Substitutions in a nanobody directed at a corrinoid adenosyltransferase

The target is corrinoid adenosyltransferase from a Bacteroidales bacterium: MTKIYTKTGDKGTSGLIGGTRVSKDDIRLDAYGSLDELNAILGLVISELHDKHDAEYVQLIQHQLFRLGSSLATDKTVKDPHFKEPVTEDRLLRMEQEIDDLLSKLPEQDRFILPGGNKSASLCHVARTVCRRAERLTVKVSKIHDVDEGIIVYLNRLSDYLYCLARKACLFDSQEIFWDPAK

The starting nanobody, numbered sequentially along its chain: QVQLQESGGGLVQAGGSLRLSCAASGGTKYIKAMGWFRQAPGKEREFVAASSRIVRIRYYADSVRGRFTISRDNAKNTVYLEMNSLKPEDTAVYYCAAADDEILDFRNPELVEFWGQGTQVTVSS

Co-folded model of the target and the binder:
């Protein structure tokens, strides 16, 4: 049996794509790890979605997040022509179209909604908040390192999509719970 | 960095109307919620109204519900506050506020990420 562990990471370092060794607490690895976490949560979201179109689209988003993570984990000071643009305009436009379609079918709100209502909606909201944290971490990286701005735009739009999806998921078999500011 | 600029304040008679505007510039793609707070002399800054881009929600403090209307022009990244049936107790400095979260309790000013400079509204009896 091949050893499960290597000792390369035991010294608190990790490799970027391109071979550069950095500390495990490097902000690029923090941003990458947050995308990895988001992607895992999207797997949970898919398992609870009732609409096949939505489940298939979220899975396409999982593939896209893998590209974003690879881009964030790449040492841009080492030129690597094998990595392509992590976000194409058509992928962003598709997400915006999905948001618009969801919004056209959702009721307007005059009060804030508590995240929840059912399990599917709750998981979408967890994914949404993790996506927002991933965006913030990516912005921090962008202040120090070269980051494709399309990544930040994509994560921003994804949190919008997940909000709309949460509402649709909640209304499938439940009622939205409105926040009461008096409480 | 996001900057918020209010306009439209002034002096108005009780029962009158006034329209405030707040234009956002610089990094506006990160703004999801925009709204208004107000601060009367000697009082804490209090929430007035908020509007969110993606959830298409308009949300009001009880003291202004039915009298004030918030609206938003997403193309201009501008939020408006239409204030009708004004009362002397509406006298305050009105601050534009913005945040990159549509779910947060916007009534808590500590969750506001960006503030405007404020515009004075004075309602005379």
């Amino acid at each position: 049996m091949t050893k499960i562990y290597t000792k390369t990471g035991d010294k608190g370092t990790s490799g970027l794509i391109g071979g550069t060794r950095v500390s495990k607490d490097d902000i690029r690895l923090d941003a990458y790890g947050s995308l990895d976490e988001l992607n895992a949560i999207l797997g949970l979201v898919i398992s609870e979605l009732h609409d096949k179109h939505d489940a298939e689209y979220v899975q396409l988003i999982q593939h896209q997040l893998f590209r974003l993570g690879s881009s964030l984990a790449t040492d841009k000071t080492v030129k690597d022509p094998h990595f392509k643009e992590p976000v194409t305009e058509d992928r962003l436009l598709r997400m915006e179209q999905e948001i618009d379609d969801l919004l056209s079918k959702l009721p307007e709100q005059d009060r804030f909604i508590l995240p929840g209502g059912n399990k599917s909606a709750s998981l979408c909201h967890v994914a949404r908040t993790v996506c927002r944290r991933a965006e913030r971490l990516t912005v921090k990286v962008s202040k120090i390192h070269d980051v494709d701005e399309g990544i930040i735009v994509y994560l921003n739009r994804l949190s919008d999509y997940l909000y709309c999806l949460a509402r649709k998921a909640c209304l499938f078999d439940s009622q939205e719970i409105f926040w009461d500011p008096a409480k | 960095q996001v900057q918020l600029q209010e306009s439209g304040g002034g002096l108005v008679q009780a029962g009158g109307s006034l329209r405030l505007s707040c234009a956002a510039s610089g990094g506006t793609k990160y703004i999801k919620a925009m709204g208004w707070f107000r601060q009367a002399p000697g009082k804490e800054r209090e929430f007035v109204a908020a509007s969110s881009r993606i959830v298409r929600i308009r949300y009001y403090a009880d003291s202004v519900r039915g009298r004030f209307t918030i609206s938003r022009d997403n193309a201009k990244n501008t939020v408006y506050l239409e204030m009708n049936s004004l009362k002397p107790e509406d006298t305050a400095v009105y601050y534009c506020a913005a945040a990159d979260d549509e779910i947060l309790d916007f009534r808590n000013p500590e969750l506001v990420e960006f503030w405007g400079q404020g515009t004075q509204v004075t309602v005379s009896s």

All structures and changes in binding described here are computed predictions, and none has been measured.

Round 1 makes the substitution R53H in the binder's CDR2. Arg53 has no assignable contacts, because the starting design cannot be placed reliably on the target. Predicted affinity is essentially unchanged. The placement remains uncertain with histidine, and the starting design stays the running best.

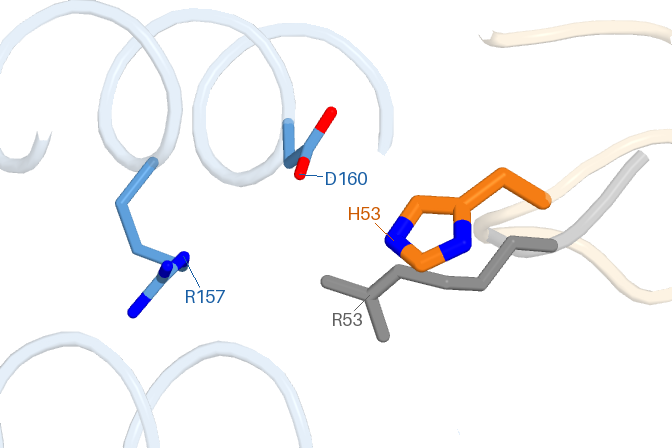
R53H near target Arg157 and Asp160, with the old side chain in gray, the new one in orange and target residues in blue. Each close-up shows one of several predicted models, with close polar atoms joined by dashes; the description keeps to bonds found in a majority of the models.

Round 2 tries L104H in CDR3, where the partners of Leu104 are likewise unknown. Computed binding goes up, and this becomes the running best. The nanobody now has a defined position, with His104 grazing target Phe112, although so light a contact hardly explains the gain.

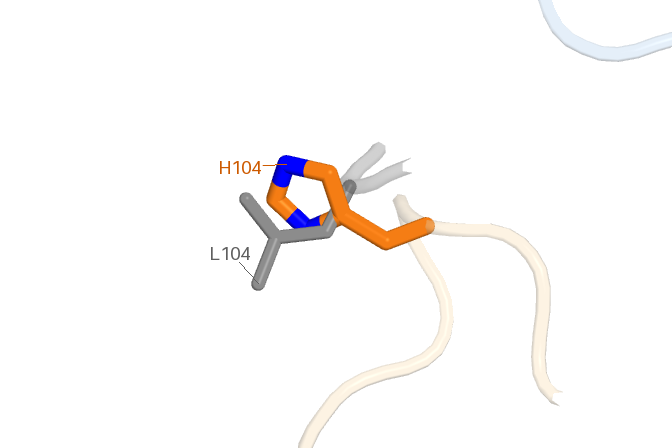
L104H, with no target residue near enough to be drawn.

In round 3, K29L replaces a CDR1 lysine that brushes target Val153, Asn156 and Arg157. The substitution is favored by the calculation and is kept. Leu29 rests against Val153 and Asn156 and makes a backbone hydrogen bond to the latter, while binder Asp105 gains contact with target Phe112. Leucine probably suits this helix surface because it covers the valine without bringing a positive charge near Arg157.

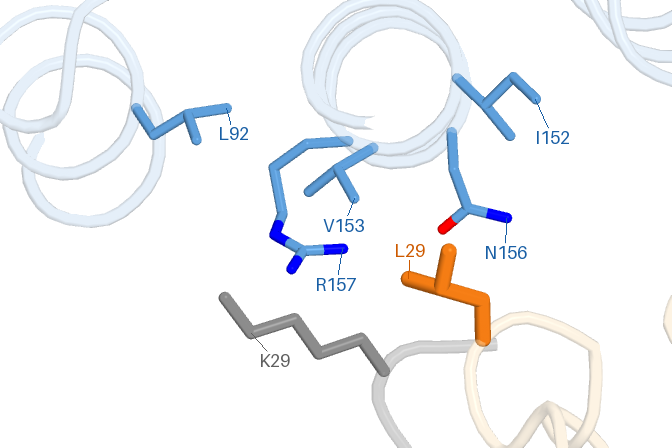
K29L among target Leu92, Ile152, Val153, Asn156 and Arg157.

Round 4 changes the neighboring residue with Y30I. Tyr30 lightly touches target Glu135, Val139 and Ile152. Predicted affinity decreases sharply, so the tyrosine stays. Ile30 only skims target Glu135 and Asn156, and binder Leu29 loses its packing against Asn156, which suggests that the loop sits less well in this version of the complex.

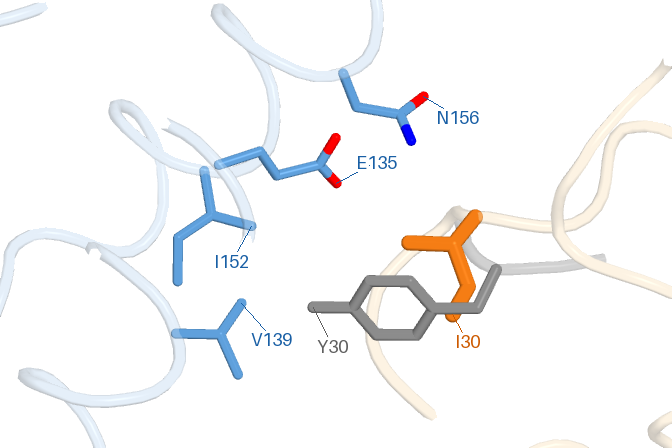
Y30I with target Glu135, Val139, Ile152 and Asn156.

Round 5 tests R58T in CDR2, where Arg58 has no lasting contact with the target. The predicted effect is negative, and the substitution is set aside. Thr58 finds no partner either, but binder Ile57 stops packing against target Arg111, so the cost may be indirect.

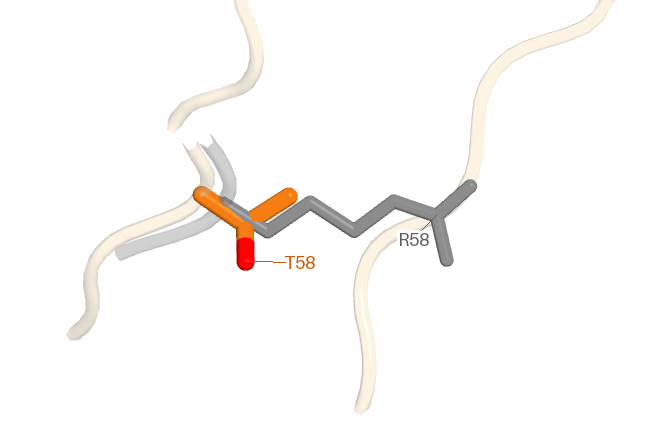
R58T, with no target residue within drawing distance.

Round 6 combines R58T with D101V and R107L in CDR3. Neither binder arginine engages the target steadily, and Asp101 just reaches target Arg132. Predicted affinity is much higher, and all three substitutions enter the running best. The nanobody shifts on the target. Thr58 forms a backbone-to-backbone hydrogen bond with target Gln109, Leu107 lies against target Phe112, and Val101 remains in slight contact with Arg132.

Elsewhere, binder Tyr30 and Lys32 gain hydrogen bonds to target Asn156, and Lys32 settles against Arg132. Binder Leu29, Ile54 and Ile57 give up packing against target Asn156, Tyr163 and Arg111, respectively. Covering an aromatic ring with leucine and adding hydrogen bonds plausibly outweigh these losses, but no single substitution can take the credit. One that is disfavored alone can evidently belong to a favored set.

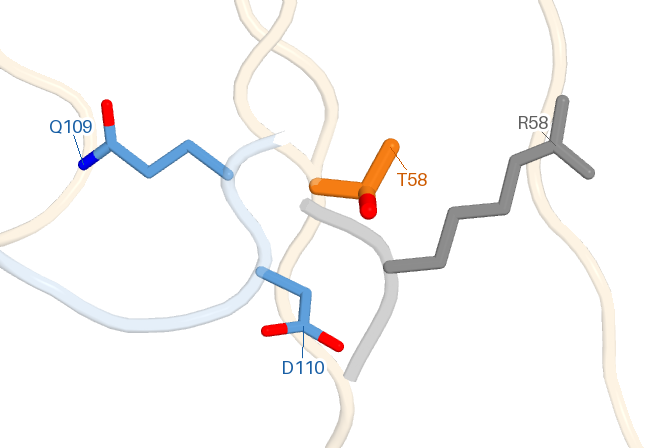
R58T beside target Gln109 and Asp110.

Round 7 brings together I54D, T58V and E102F. Ile54 lies against target Ile99, Arg157 and Asp160, Thr58 bonds to the backbone of target Gln109, and Glu102 forms salt bridges with target Arg128 and Arg132. Computed binding goes down, and none is kept. Val58 preserves the backbone bond, but Asp54 puts a negative charge beside Asp160. Phe102 trades the salt bridges for packing against both arginines and target Tyr163. Either change in charge could be responsible, and a new contact between binder Leu107 and target Trp179 does not compensate.

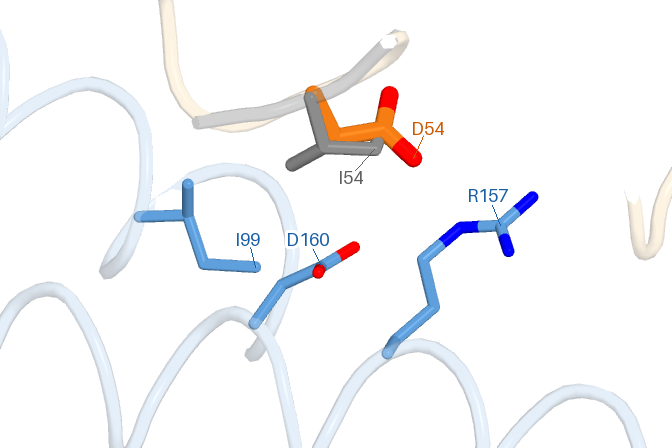
I54D with target Ile99, Arg157 and Asp160.

Round 8 pairs Y30I with V55L. Tyr30 now packs against target Asn156 and makes a backbone hydrogen bond to it, while Val55 contacts target Asp160, Tyr163 and Cys164. Predicted affinity increases, and both are carried forward. Ile30 retains the Asn156 interactions and adds target Val153, whereas Leu55 keeps Asp160 and Tyr163 but not Cys164. The shift in round 6 may have given isoleucine a hydrophobic partner it lacked in round 4, though its contribution cannot be separated from that of Leu55.

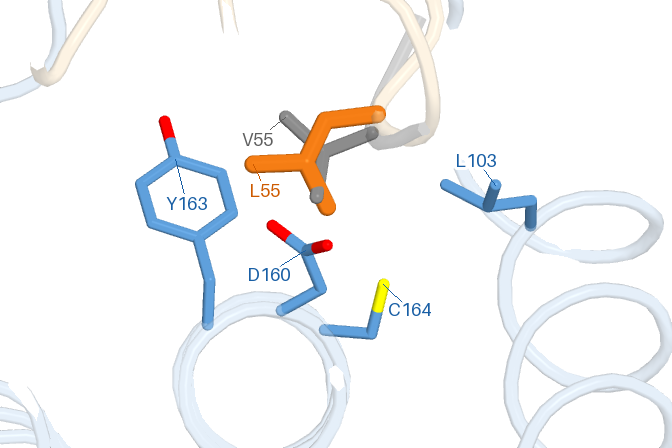
V55L among target Leu103, Asp160, Tyr163 and Cys164.

In round 9, I54L alters the side chain that rests on target Ile99, Arg157 and Asp160. The calculation shows no clear preference, and Ile54 remains. Leu54 packs only against Arg157, while binder Lys32 gains packing with target Asn156, so the changes may offset each other.

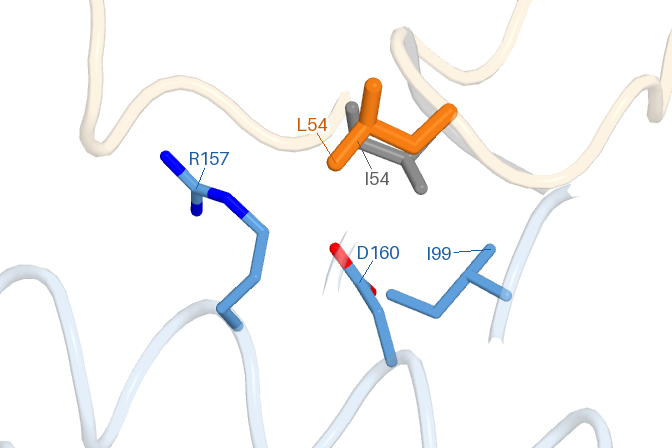
I54L next to target Ile99, Arg157 and Asp160.

Round 10 introduces K32N and V101D. Lys32 forms a salt bridge with target Asp160 and hydrogen bonds to target Ser159 and the Asn156 backbone. It also lies along target Arg132 despite their like charges, while Val101 only grazes that arginine. The pair is strongly disfavored by the calculation and is discarded. The nanobody can no longer be placed reliably, so no new contacts can be assigned. Loss of the lysine's polar network is a likely cause, although the two substitutions are not tested separately.

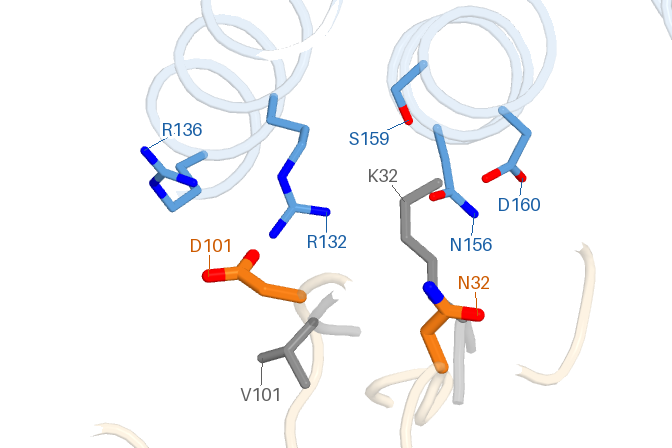
K32N and V101D with target Arg132, Arg136, Asn156, Ser159 and Asp160.

Round 11 makes R56K in CDR2. Arg56 forms a salt bridge with the target's Asp100 and leans on target Leu103. Computed binding holds about level, leaving the running best as it is. Lys56 has only glancing contacts with target Leu103 and Gln109, which suggests that the salt bridge contributes little overall.

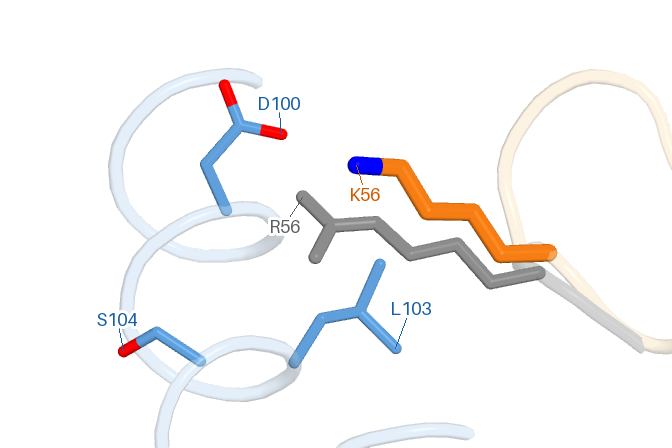
R56K near target Asp100, Leu103 and Ser104.

Round 12 applies K32D alone, at the lysine that links target Arg132, Asn156, Ser159 and Asp160. Predicted affinity is far lower, and Lys32 is retained. Asp32 makes none of the lysine's bonds and sits near the like charge of Asp160. Binder Leu29 also loses a backbone hydrogen bond to target Arg157, although Ile30 picks up target Ile152. Together with round 10, this points to a need for a long, positively charged hydrogen bond donor.

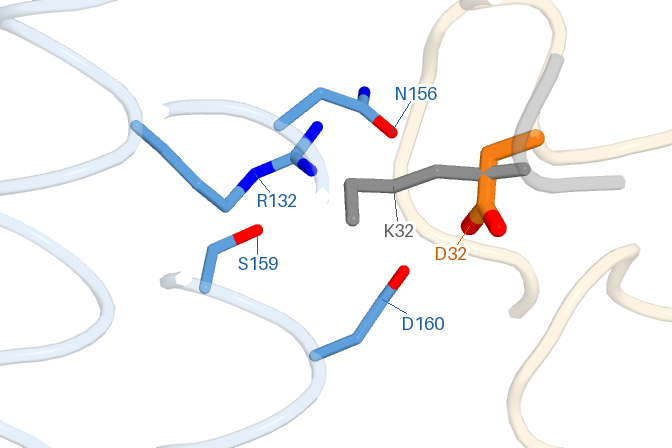
K32D with target Arg132, Asn156, Ser159 and Asp160.

Round 13 lengthens the binder's own Asp100, in CDR3, with D100E. The aspartate holds target Arg132 through a salt bridge and a backbone hydrogen bond, bonds to target Asn156, and lies near the like-charged target Glu135. The predicted effect is roughly neutral, and aspartate stays. Glu100 keeps only the backbone bond, and binder Ile30 loses its packing against target Val153. The contacts do not explain why these losses cost so little.

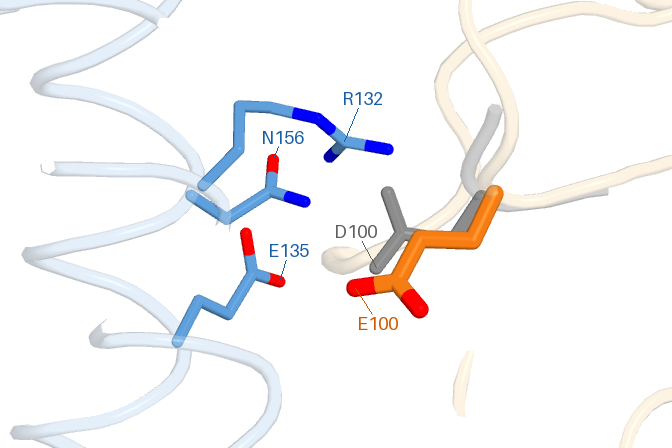
Binder D100E beside target Arg132, Glu135 and Asn156.

Round 14 joins R53K to I54V. Arg53 sits near the positive charge of target Arg157, and Ile54 contacts that arginine along with target Ile99 and Asp160. Predicted affinity scarcely moves, and neither is adopted. Lys53 has no persistent partner, Val54 keeps Ile99 and Asp160, and binder Lys32 gains packing with target Asn156. Reduced repulsion may balance the smaller contact surface of valine.

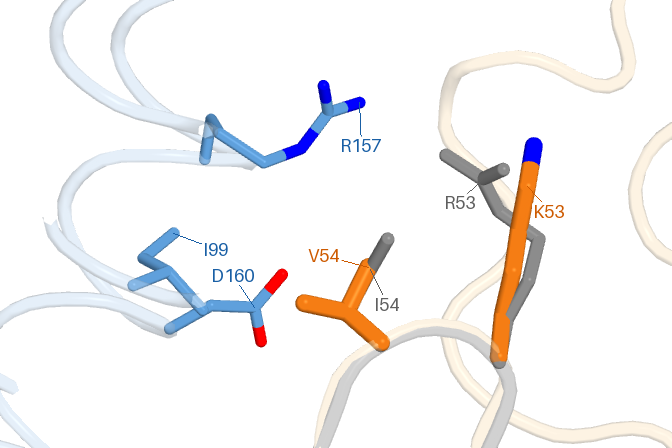
R53K and I54V with target Ile99, Arg157 and Asp160.

Round 15 tries V101N at the valine that lightly meets target Arg132. Computed binding goes down, so valine is kept. Asn101 touches Arg132 just as lightly, while binder Leu107 gains target Trp179 and binder Ile30 loses target Val153. The local contact offers no explanation, and the effect may pass through the seating of the loops.

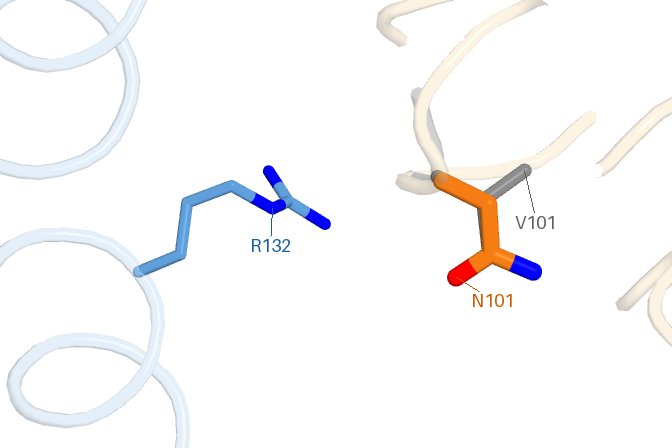
V101N beside target Arg132.

The best design overall is the one from round 8. It carries K29L, Y30I, V55L, R58T, D101V, L104H and R107L, its interface is modelled with confidence, and its predicted affinity is far higher than that of the starting nanobody.

Its sequence is: QVQLQESGGGLVQAGGSLRLSCAASGGTLIIKAMGWFRQAPGKEREFVAASSRILRITYYADSVRGRFTISRDNAKNTVYLEMNSLKPEDTAVYYCAAADVEIHDFLNPELVEFWGQGTQVTVSS

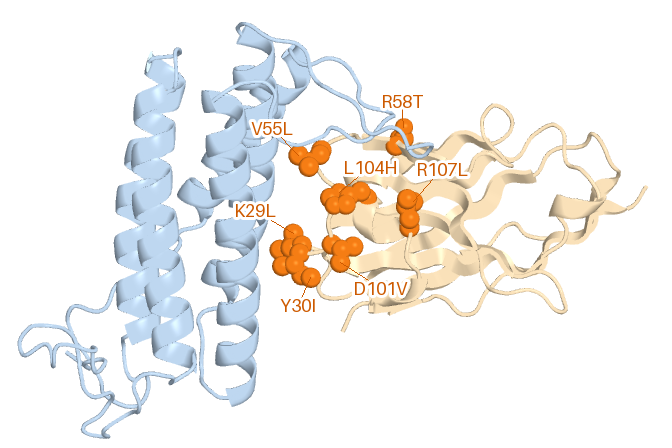
The final complex, with the target in pale blue, the binder in pale orange and the side chains that differ from the start as orange spheres.

Against this target, the predictions favor a polar anchor flanked by hydrophobic contacts. The clearest preference is for lysine at binder position 32, reaching target Asn156, Ser159 and Asp160. Nearby, aliphatic side chains at binder positions 29 and 30 cover target Val153 and make backbone hydrogen bonds to the same helix, though isoleucine at 30 is favored only alongside other substitutions. In CDR2, position 54 accepts isoleucine, leucine or valine, Leu55 and Ile57 meet target Tyr163, and position 58 pairs with target Gln109 through its backbone. Binder Tyr59, Ile103, His104 and Leu107 gather around target Phe112. Acidic residues at binder positions 100 and 102 engage target Arg132, with Glu102 also reaching Arg128, and between them valine is preferred to asparagine.

The predictions tolerate conservative substitutions at binder positions 53, 56 and 100. They argue against a short or acidic side chain at 32 and, less certainly because the changes come together, against an acid at 54 or removal of the acid at 102. They also depend on context, so a substitution disfavored in one design can merit another test once the rest of the interface has changed.